# Designing a minibinder for the strands of a DOMON-like domain

An exposed β-sheet poses a chemical problem: its nonpolar patches lie among charged and polar groups, and a binder must compensate for the water it strips from them. The target here is a DOMON-like domain-containing protein from Pseudomonadota, and the binder is a helical protein of 70 residues.

Target sequence: MSVIVLQPHPATPCAAIHRFQVRAGLDPSGRLALGYAVEGDIDGLLIPAPAAPGRADGLWRQTCCEAFLARPGLPGYLEFNFSPCGAWAAYRFRAYRAGMAVAEPAQPPLVQVHRTPYRLALSATVELRGLVPEPAGTGYRMALSAVVEDRDGGLSYWALAHPPGRPDFHHDHGFALVLSPSHP

Starting binder: MVKLTKAEFETLLFGLAFIGSRKEALSFVKSLEEQGNNKQAEVLKEIIEKYKDSDKINIDYEDLKEYKED

A model of the two together, with the target as the first chain:
Amino acid sequence: MSVIVLQPHPATPCAAIHRFQVRAGLDPSGRLALGYAVEGDIDGLLIPAPAAPGRADGLWRQTCCEAFLARPGLPGYLEFNFSPCGAWAAYRFRAYRAGMAVAEPAQPPLVQVHRTPYRLALSATVELRGLVPEPAGTGYRMALSAVVEDRDGGLSYWALAHPPGRPDFHHDHGFALVLSPSHP
Amino acid sequence: MVKLTKAEFETLLFGLAFIGSRKEALSFVKSLEEQGNNKQAEVLKEIIEKYKDSDKINIDYEDLKEYKED
């Protein structure tokens, strides 16, 4: 299980965060599993309070963990958003920020959160079967990212890789992780 | 024995990422209970009891695998 370190966008530092790590796994049946962990002064952040689980839009306006999946060689991608409150969203795009539509996983993603004064952890699973063409024998290119709101109302943008310029989680440059099915 | 669905198993396994102490694991049990994830909380409590004489723990796939439904 590989550990990925997310980098803050250089224009949006966040002094409260010491380290932001993510683990990602894909089983052969097409279940995506994610674990995000923020280490730092968690009381210096604004973390959405627990709420009823379910789909919601606009989660990225507050602290929110995100994953993007694309098939190598095909246009388009999926975007998943996971809120510390337990809400989630899923979208598909035909091309870079174009042709957006709601994506409907066969089962609602399961989102779980654990918080201490020094660590915020979010885990999620997403059923990919039925969302994308045949996953067998191929993997995904992934982008992993998060928006973090601090207590001063500032937003910081964290990603596996950042393109030049403004924060842009949809940019192809950020799809720098190759994830293939693996057995436990 | 309590059995976890595949989704419950994977979210618990990935939620334990970077947890390395008994105190942190017990805190996670409380978070699971608060979110209504009582099956996962019971599984984690049972595993934590196996480490009753240690302040450091590393709960991984091998500890959890017997709780995963077939």

Every structure and outcome below is computed, and none has been checked by experiment. Each mutant adds substitutions to the incumbent, the best binder design so far, and is compared with it.

1. Problem: How does S31F+Q35N+Q40K fare? Solution: It is far inferior by the score. In the starting binder, Ser31 hydrogen-bonds to target His114, Gln35 to the backbone of target Val113, and Gln40 to target Gln112. The mutant has no reliably predicted placement, plausibly because all three links to one strand are disturbed together.

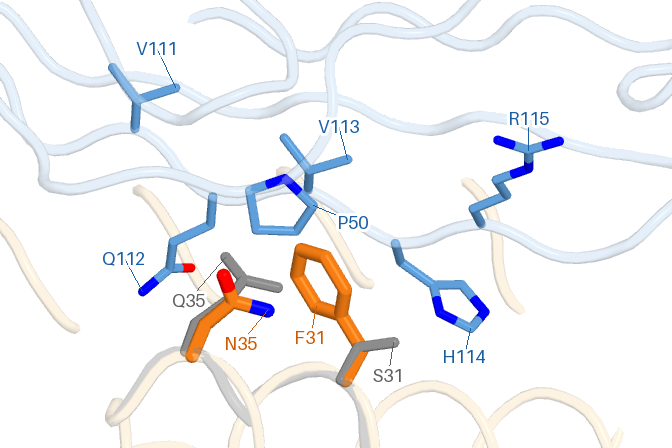
S31F+Q35N overlaid on the incumbent's pose near target Gln112, Val113 and His114, with old side chains gray, new ones orange and target residues blue. Dashes in these pictures mark polar contacts in a single prediction; the text goes by what most predictions agree on, which may be fewer bonds.

2. Problem: What does A7G+E8K+S31P do? Solution: By the score it is far inferior. Binder Ala7 and Glu8 only graze target Leu110, while binder Ser31 bonds to target His114. The mutant's position is uncertain. Glycine and proline both tend to destabilize helices, so the fold itself may suffer.

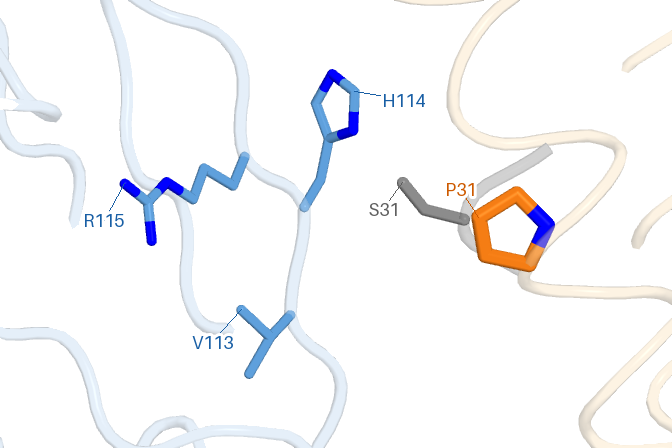
S31P overlaid on the incumbent's pose beside target Val113, His114 and Arg115.

3. Problem: How does A7K+E10L compare? Solution: It is far superior by the score and becomes the incumbent. Where alanine hardly reached, binder Lys7 lies against target Leu110 and Thr125 and hydrogen-bonds to the target's Pro108 backbone. Binder Leu10 keeps contact with target Arg31, adds Thr125, and removes a negative charge near target Asp27. Better packing and less repulsion probably help, though their shares are unknown. Binder Thr11 also gains a backbone hydrogen bond with target Thr125, while binder Lys6 now sits near the like-charged target Arg31.

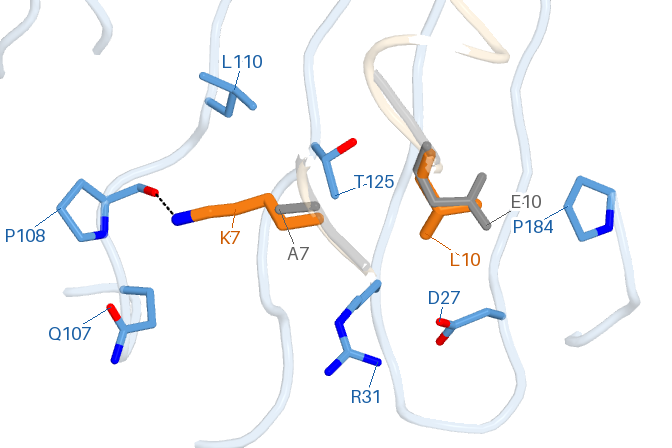
A7K+E10L among target Asp27, Arg31, Pro108, Leu110 and Thr125.

4. Problem: What follows from R22K+I57V+D63E? Solution: The score rates it far inferior. These conservative substitutions affect binder residues with no stable target contact, yet no dependable complex emerges. The contacts do not explain this.

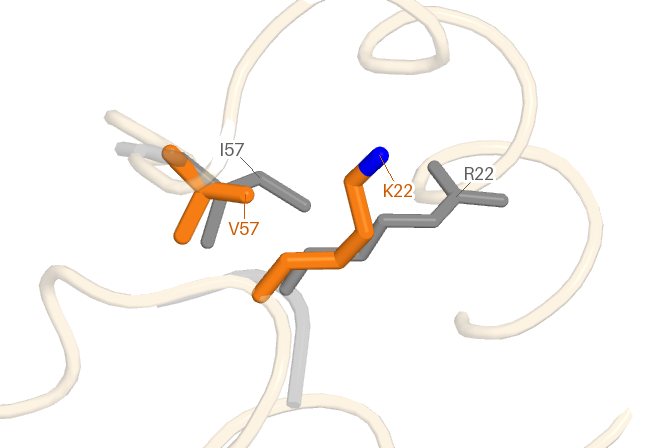
R22K+I57V, with no target residue near enough to draw.

5. Problem: Where does K7H+E24Y+Q40V rank? Solution: It ranks far inferior, and its placement is unresolved. It replaces the lysine that reaches target Pro108, the glutamate that forms a salt bridge with target Arg119, and the glutamine bonded to target Gln112. Any of these losses could matter.

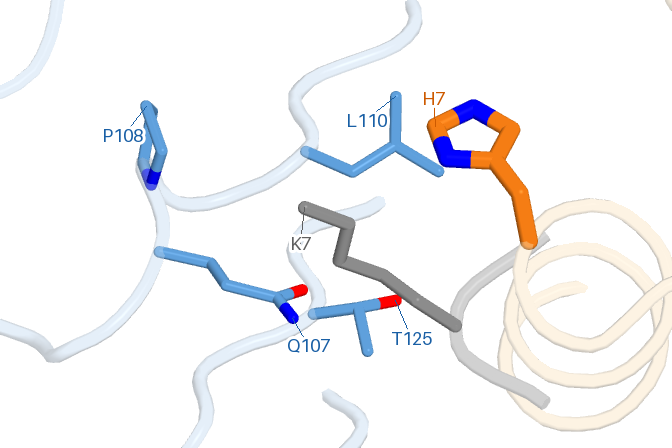
K7H beside target Pro108, Leu110 and Thr125.

6. Problem: How does K7E+Q35N+I57L perform? Solution: This mutant is far inferior by the score, with no trustworthy pose. At binder position 7, glutamate cannot donate lysine's hydrogen bond to the backbone of target Pro108. The shorter binder Asn35 may fall short of target Val113. Binder Ile57 has no steady contact to lose.

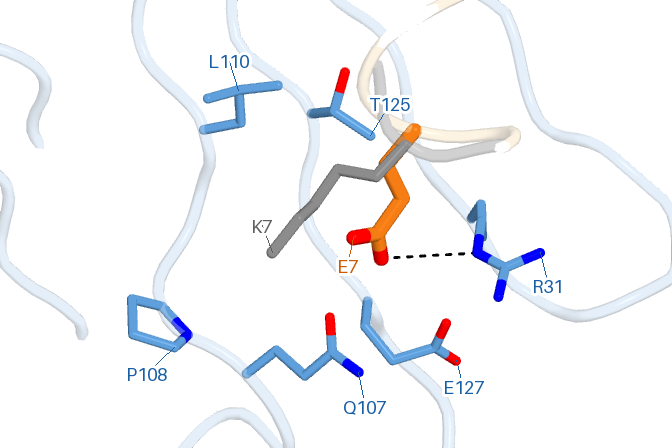
K7E near target Pro108, Leu110, Thr125 and Glu127.

7. Problem: What is the effect of R22K+K23E? Solution: The result is far inferior by the score. Neither binder residue consistently touches the target, so contacts cannot explain why the pose becomes uncertain. R22K also appears in mutant 4, but never alone.

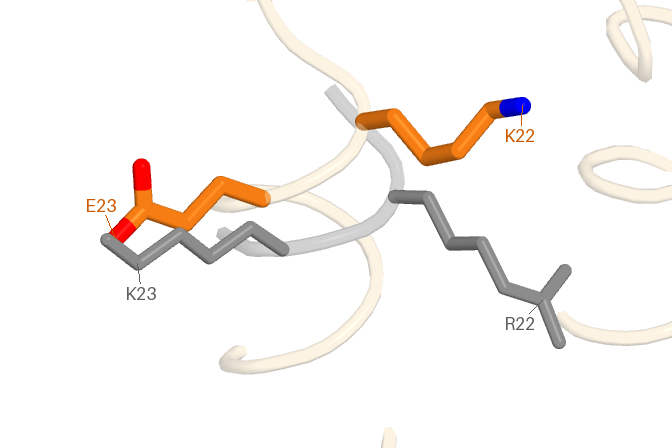
R22K+K23E, with no target residue within drawing range.

8. Problem: How does L32I+Q40M+K68L fare? Solution: It is superior by the score and becomes the incumbent, retaining A7K+E10L. Binder Ile32 rests against target Gln112, which leucine only brushed, and binder Met40 trades a hydrogen bond to that residue for packing. Binder position 68 still makes no steady contact. Binder Phe28 and Ser31 also engage target Gln112 as binder Thr11 leaves it, and the hydrogen bond to target His114 passes from binder Ser31 to Ser27. A snugger enclosure of the target glutamine may explain the gain, but no substitution is isolated.

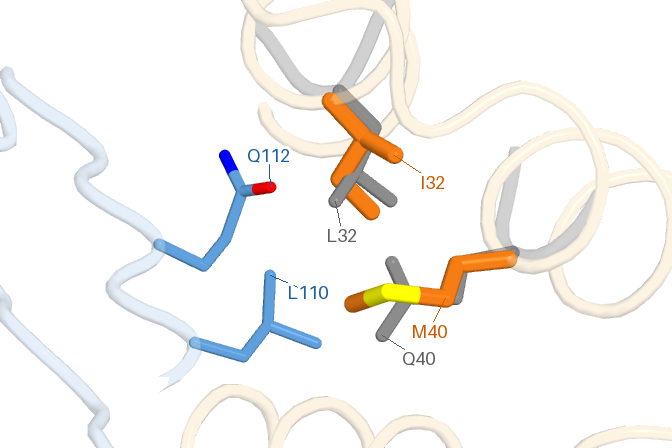
L32I+Q40M beside target Leu110 and Gln112.

9. Problem: What does F14Y+E24P do? Solution: It proves far inferior by the score and cannot be placed reliably. Binder Phe14 covers target Met1, Arg23, Ala24, Gly25, Ala33 and Leu34, a patch where an added hydroxyl may fit poorly. Proline removes the charge paired with target Arg119 and may distort the binder's second helix.

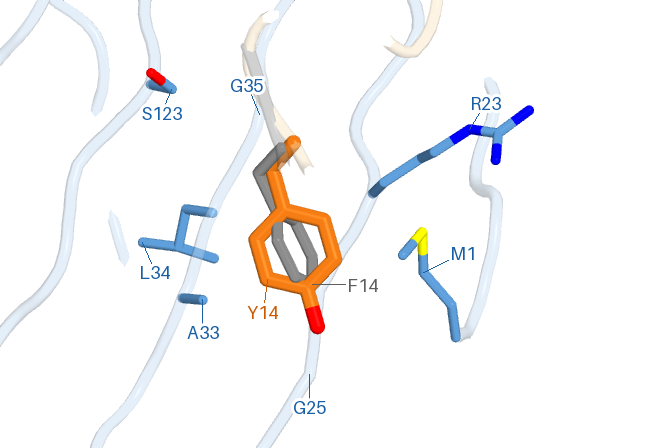
F14Y overlaid on the incumbent's pose against target Arg23, Gly25, Ala33 and Leu34.

10. Problem: How does E8Q+L10I compare? Solution: By the score, it is far inferior. Binder Gln8 packs more closely on target Leu110, but binder Ile10 keeps only target Arg31 and loses Thr125. Binder Phe14 also loses target Gly25, and binder Ser31 its backbone hydrogen bond with target Gln112. Isoleucine branches nearer the backbone than leucine, which may shift how the helix sits.

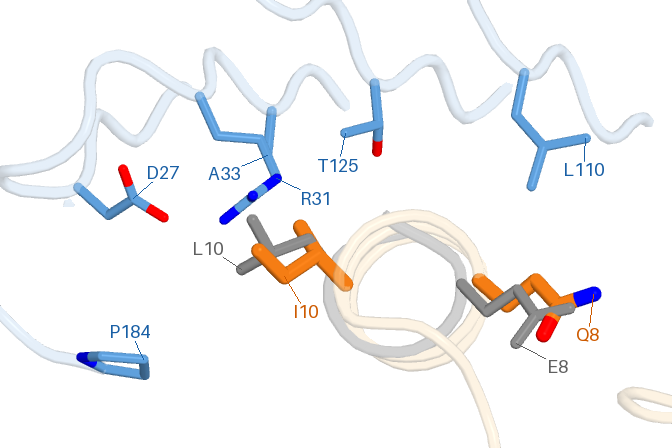
E8Q+L10I near target Arg31, Leu110 and Thr125.

11. Problem: What comes of L10I+F14V+I19W? Solution: The score marks it far inferior, and no clear pose is found. Besides repeating L10I, it replaces binder Phe14 with a valine probably too small to cover the same patch. Tryptophan adds bulk where binder Ile19 only skims target His114 and Arg119.

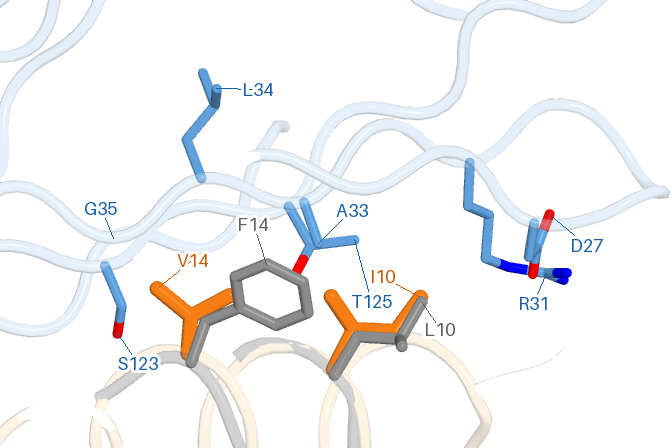
L10I+F14V overlaid on the incumbent's pose near target Arg31, Ala33 and Thr125.

12. Problem: Where does K6L+F14Q+F18P rank? Solution: It is far inferior by the score, with an uncertain placement. The binder loses two rings: Phe14, and Phe18, which lies against target Gln21, Arg23, Ala37 and Arg119. That loss likely outweighs any relief from removing binder Lys6's charge beside target Arg31.

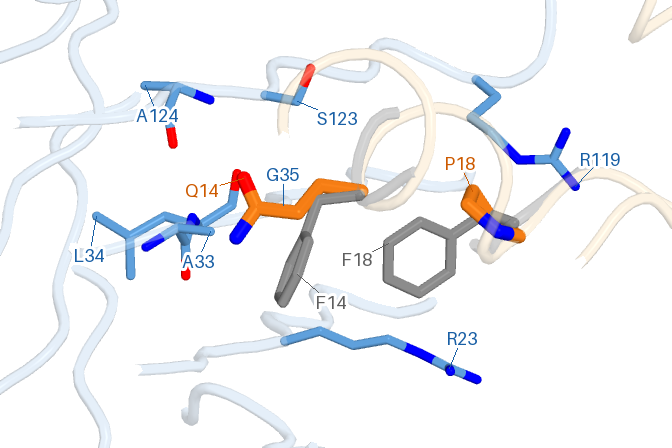
F14Q+F18P overlaid on the incumbent's pose near target Arg23, Ala33 and Arg119.

13. Problem: What is the effect of I32L+Q35N? Solution: The pair is far inferior by the score and yields no dependable complex. Binder Gln35 hydrogen-bonds to target Gln112 and to the backbone of target Val111 and Val113, and asparagine is one carbon shorter. Since earlier incumbents tolerate Leu32, Q35N is the likelier cause, although losing binder Ile32's packing on target Gln112 may contribute.

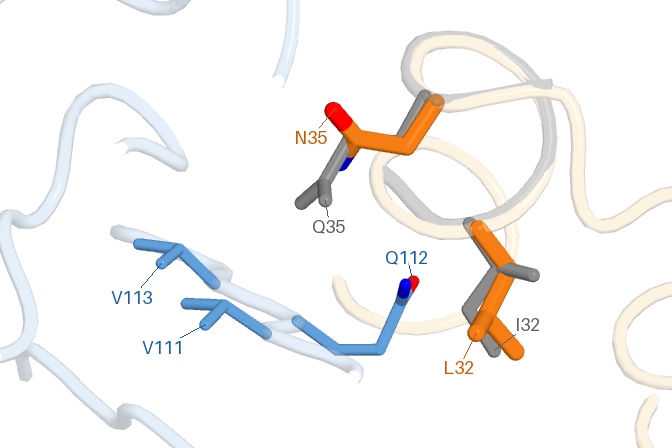
I32L+Q35N beside target Val111, Gln112 and Val113.

14. Problem: How does S31N+Q35R+Y61H perform? Solution: It scores as far inferior, and its pose is unsettled. Larger side chains at binder positions 31 and 35 may crowd the target strand from Val111 to His114 and disrupt its hydrogen bonds. Binder Tyr61's packing against target Pro184 may suffer too.

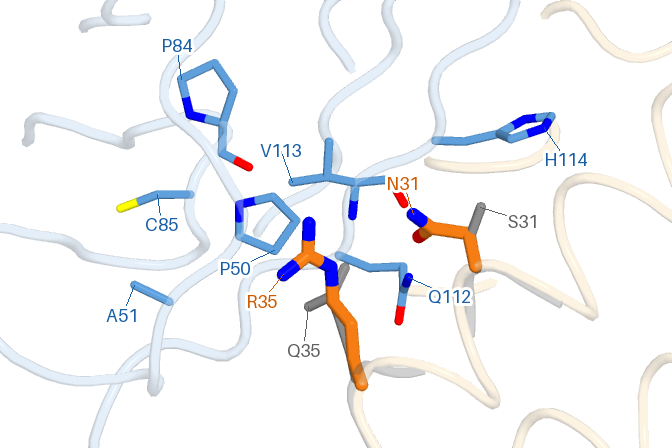
S31N+Q35R overlaid on the incumbent's pose near target Gln112, Val113 and His114.

15. Problem: What follows from K7A+T11I+E24L? Solution: The mutant is far inferior by the score. Binder Ile11 touches more of the target than threonine, adding Gln112 and Ala124, but loses the hydrogen bonds to target Thr125. Binder Ala7 gives up the bond to target Pro108, and binder Leu24 the salt bridge to target Arg119. The extra packing apparently cannot repay these losses.

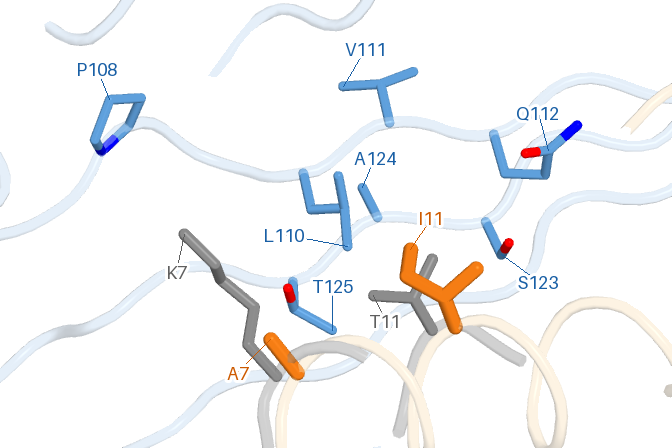
K7A+T11I among target Pro108, Leu110, Ser123 and Thr125.

16. Problem: How does F14W+Q35H+Y61R fare? Solution: Far inferior by the score, it has no reliable placement. Tryptophan may be too large for binder Phe14's site, histidine may not reproduce binder Gln35's hydrogen bonds, and arginine removes the ring resting on target Pro184. These effects cannot be separated.

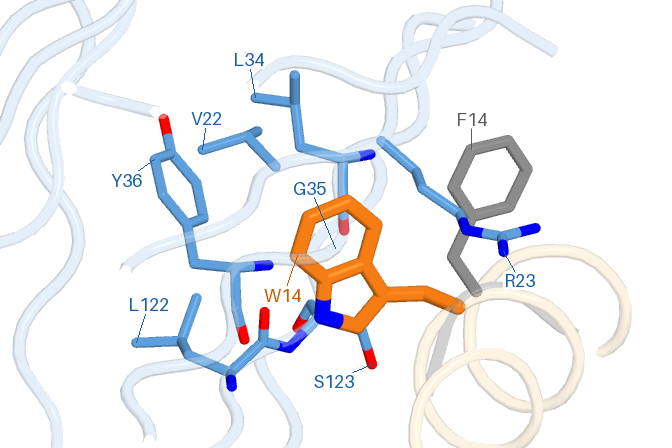
F14W overlaid on the incumbent's pose near target Arg23, Leu34, Gly35 and Ser123.

The best design overall is mutant 8, which carries A7K+E10L+L32I+Q40M+K68L. It is far superior to the start by the score, and its interface is predicted with confidence.

Final binder: MVKLTKKEFLTLLFGLAFIGSRKEALSFVKSIEEQGNNKMAEVLKEIIEKYKDSDKINIDYEDLKEYLED

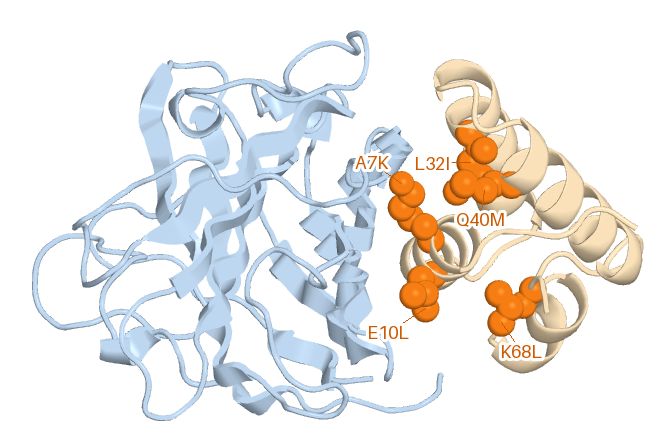
The final complex, with the target pale blue, the binder pale orange and side chains that differ from the start as orange spheres.

What does this target want? Substitutions come only in groups here, so each preference is an inference. Along the binder's first helix and the following loop, the predictions favor a long hydrogen-bond donor at 7 for target Pro108, leucine at 10 beside target Arg31 and Thr125, and threonine at 11 to bond with target Thr125. They also favor phenylalanines at 14 and 18, covering the sheet around target Arg23.

Further along the binder, they favor an acid at 24 for target Arg119, small polar serines at 27 and 31 beside target His114, and a full-length glutamine at 35 to reach the strand backbone. Nonpolar side chains at binder positions 28, 32 and 40 surround target Gln112, and binder Tyr61 rests on target Pro184.

The predictions argue against an acid near target Asp27, proline or glycine substitutions within the contacting helices, resizing binder Phe14, and giving up several polar links for added packing. Even conservative substitutions away from the interface can lower predicted binding.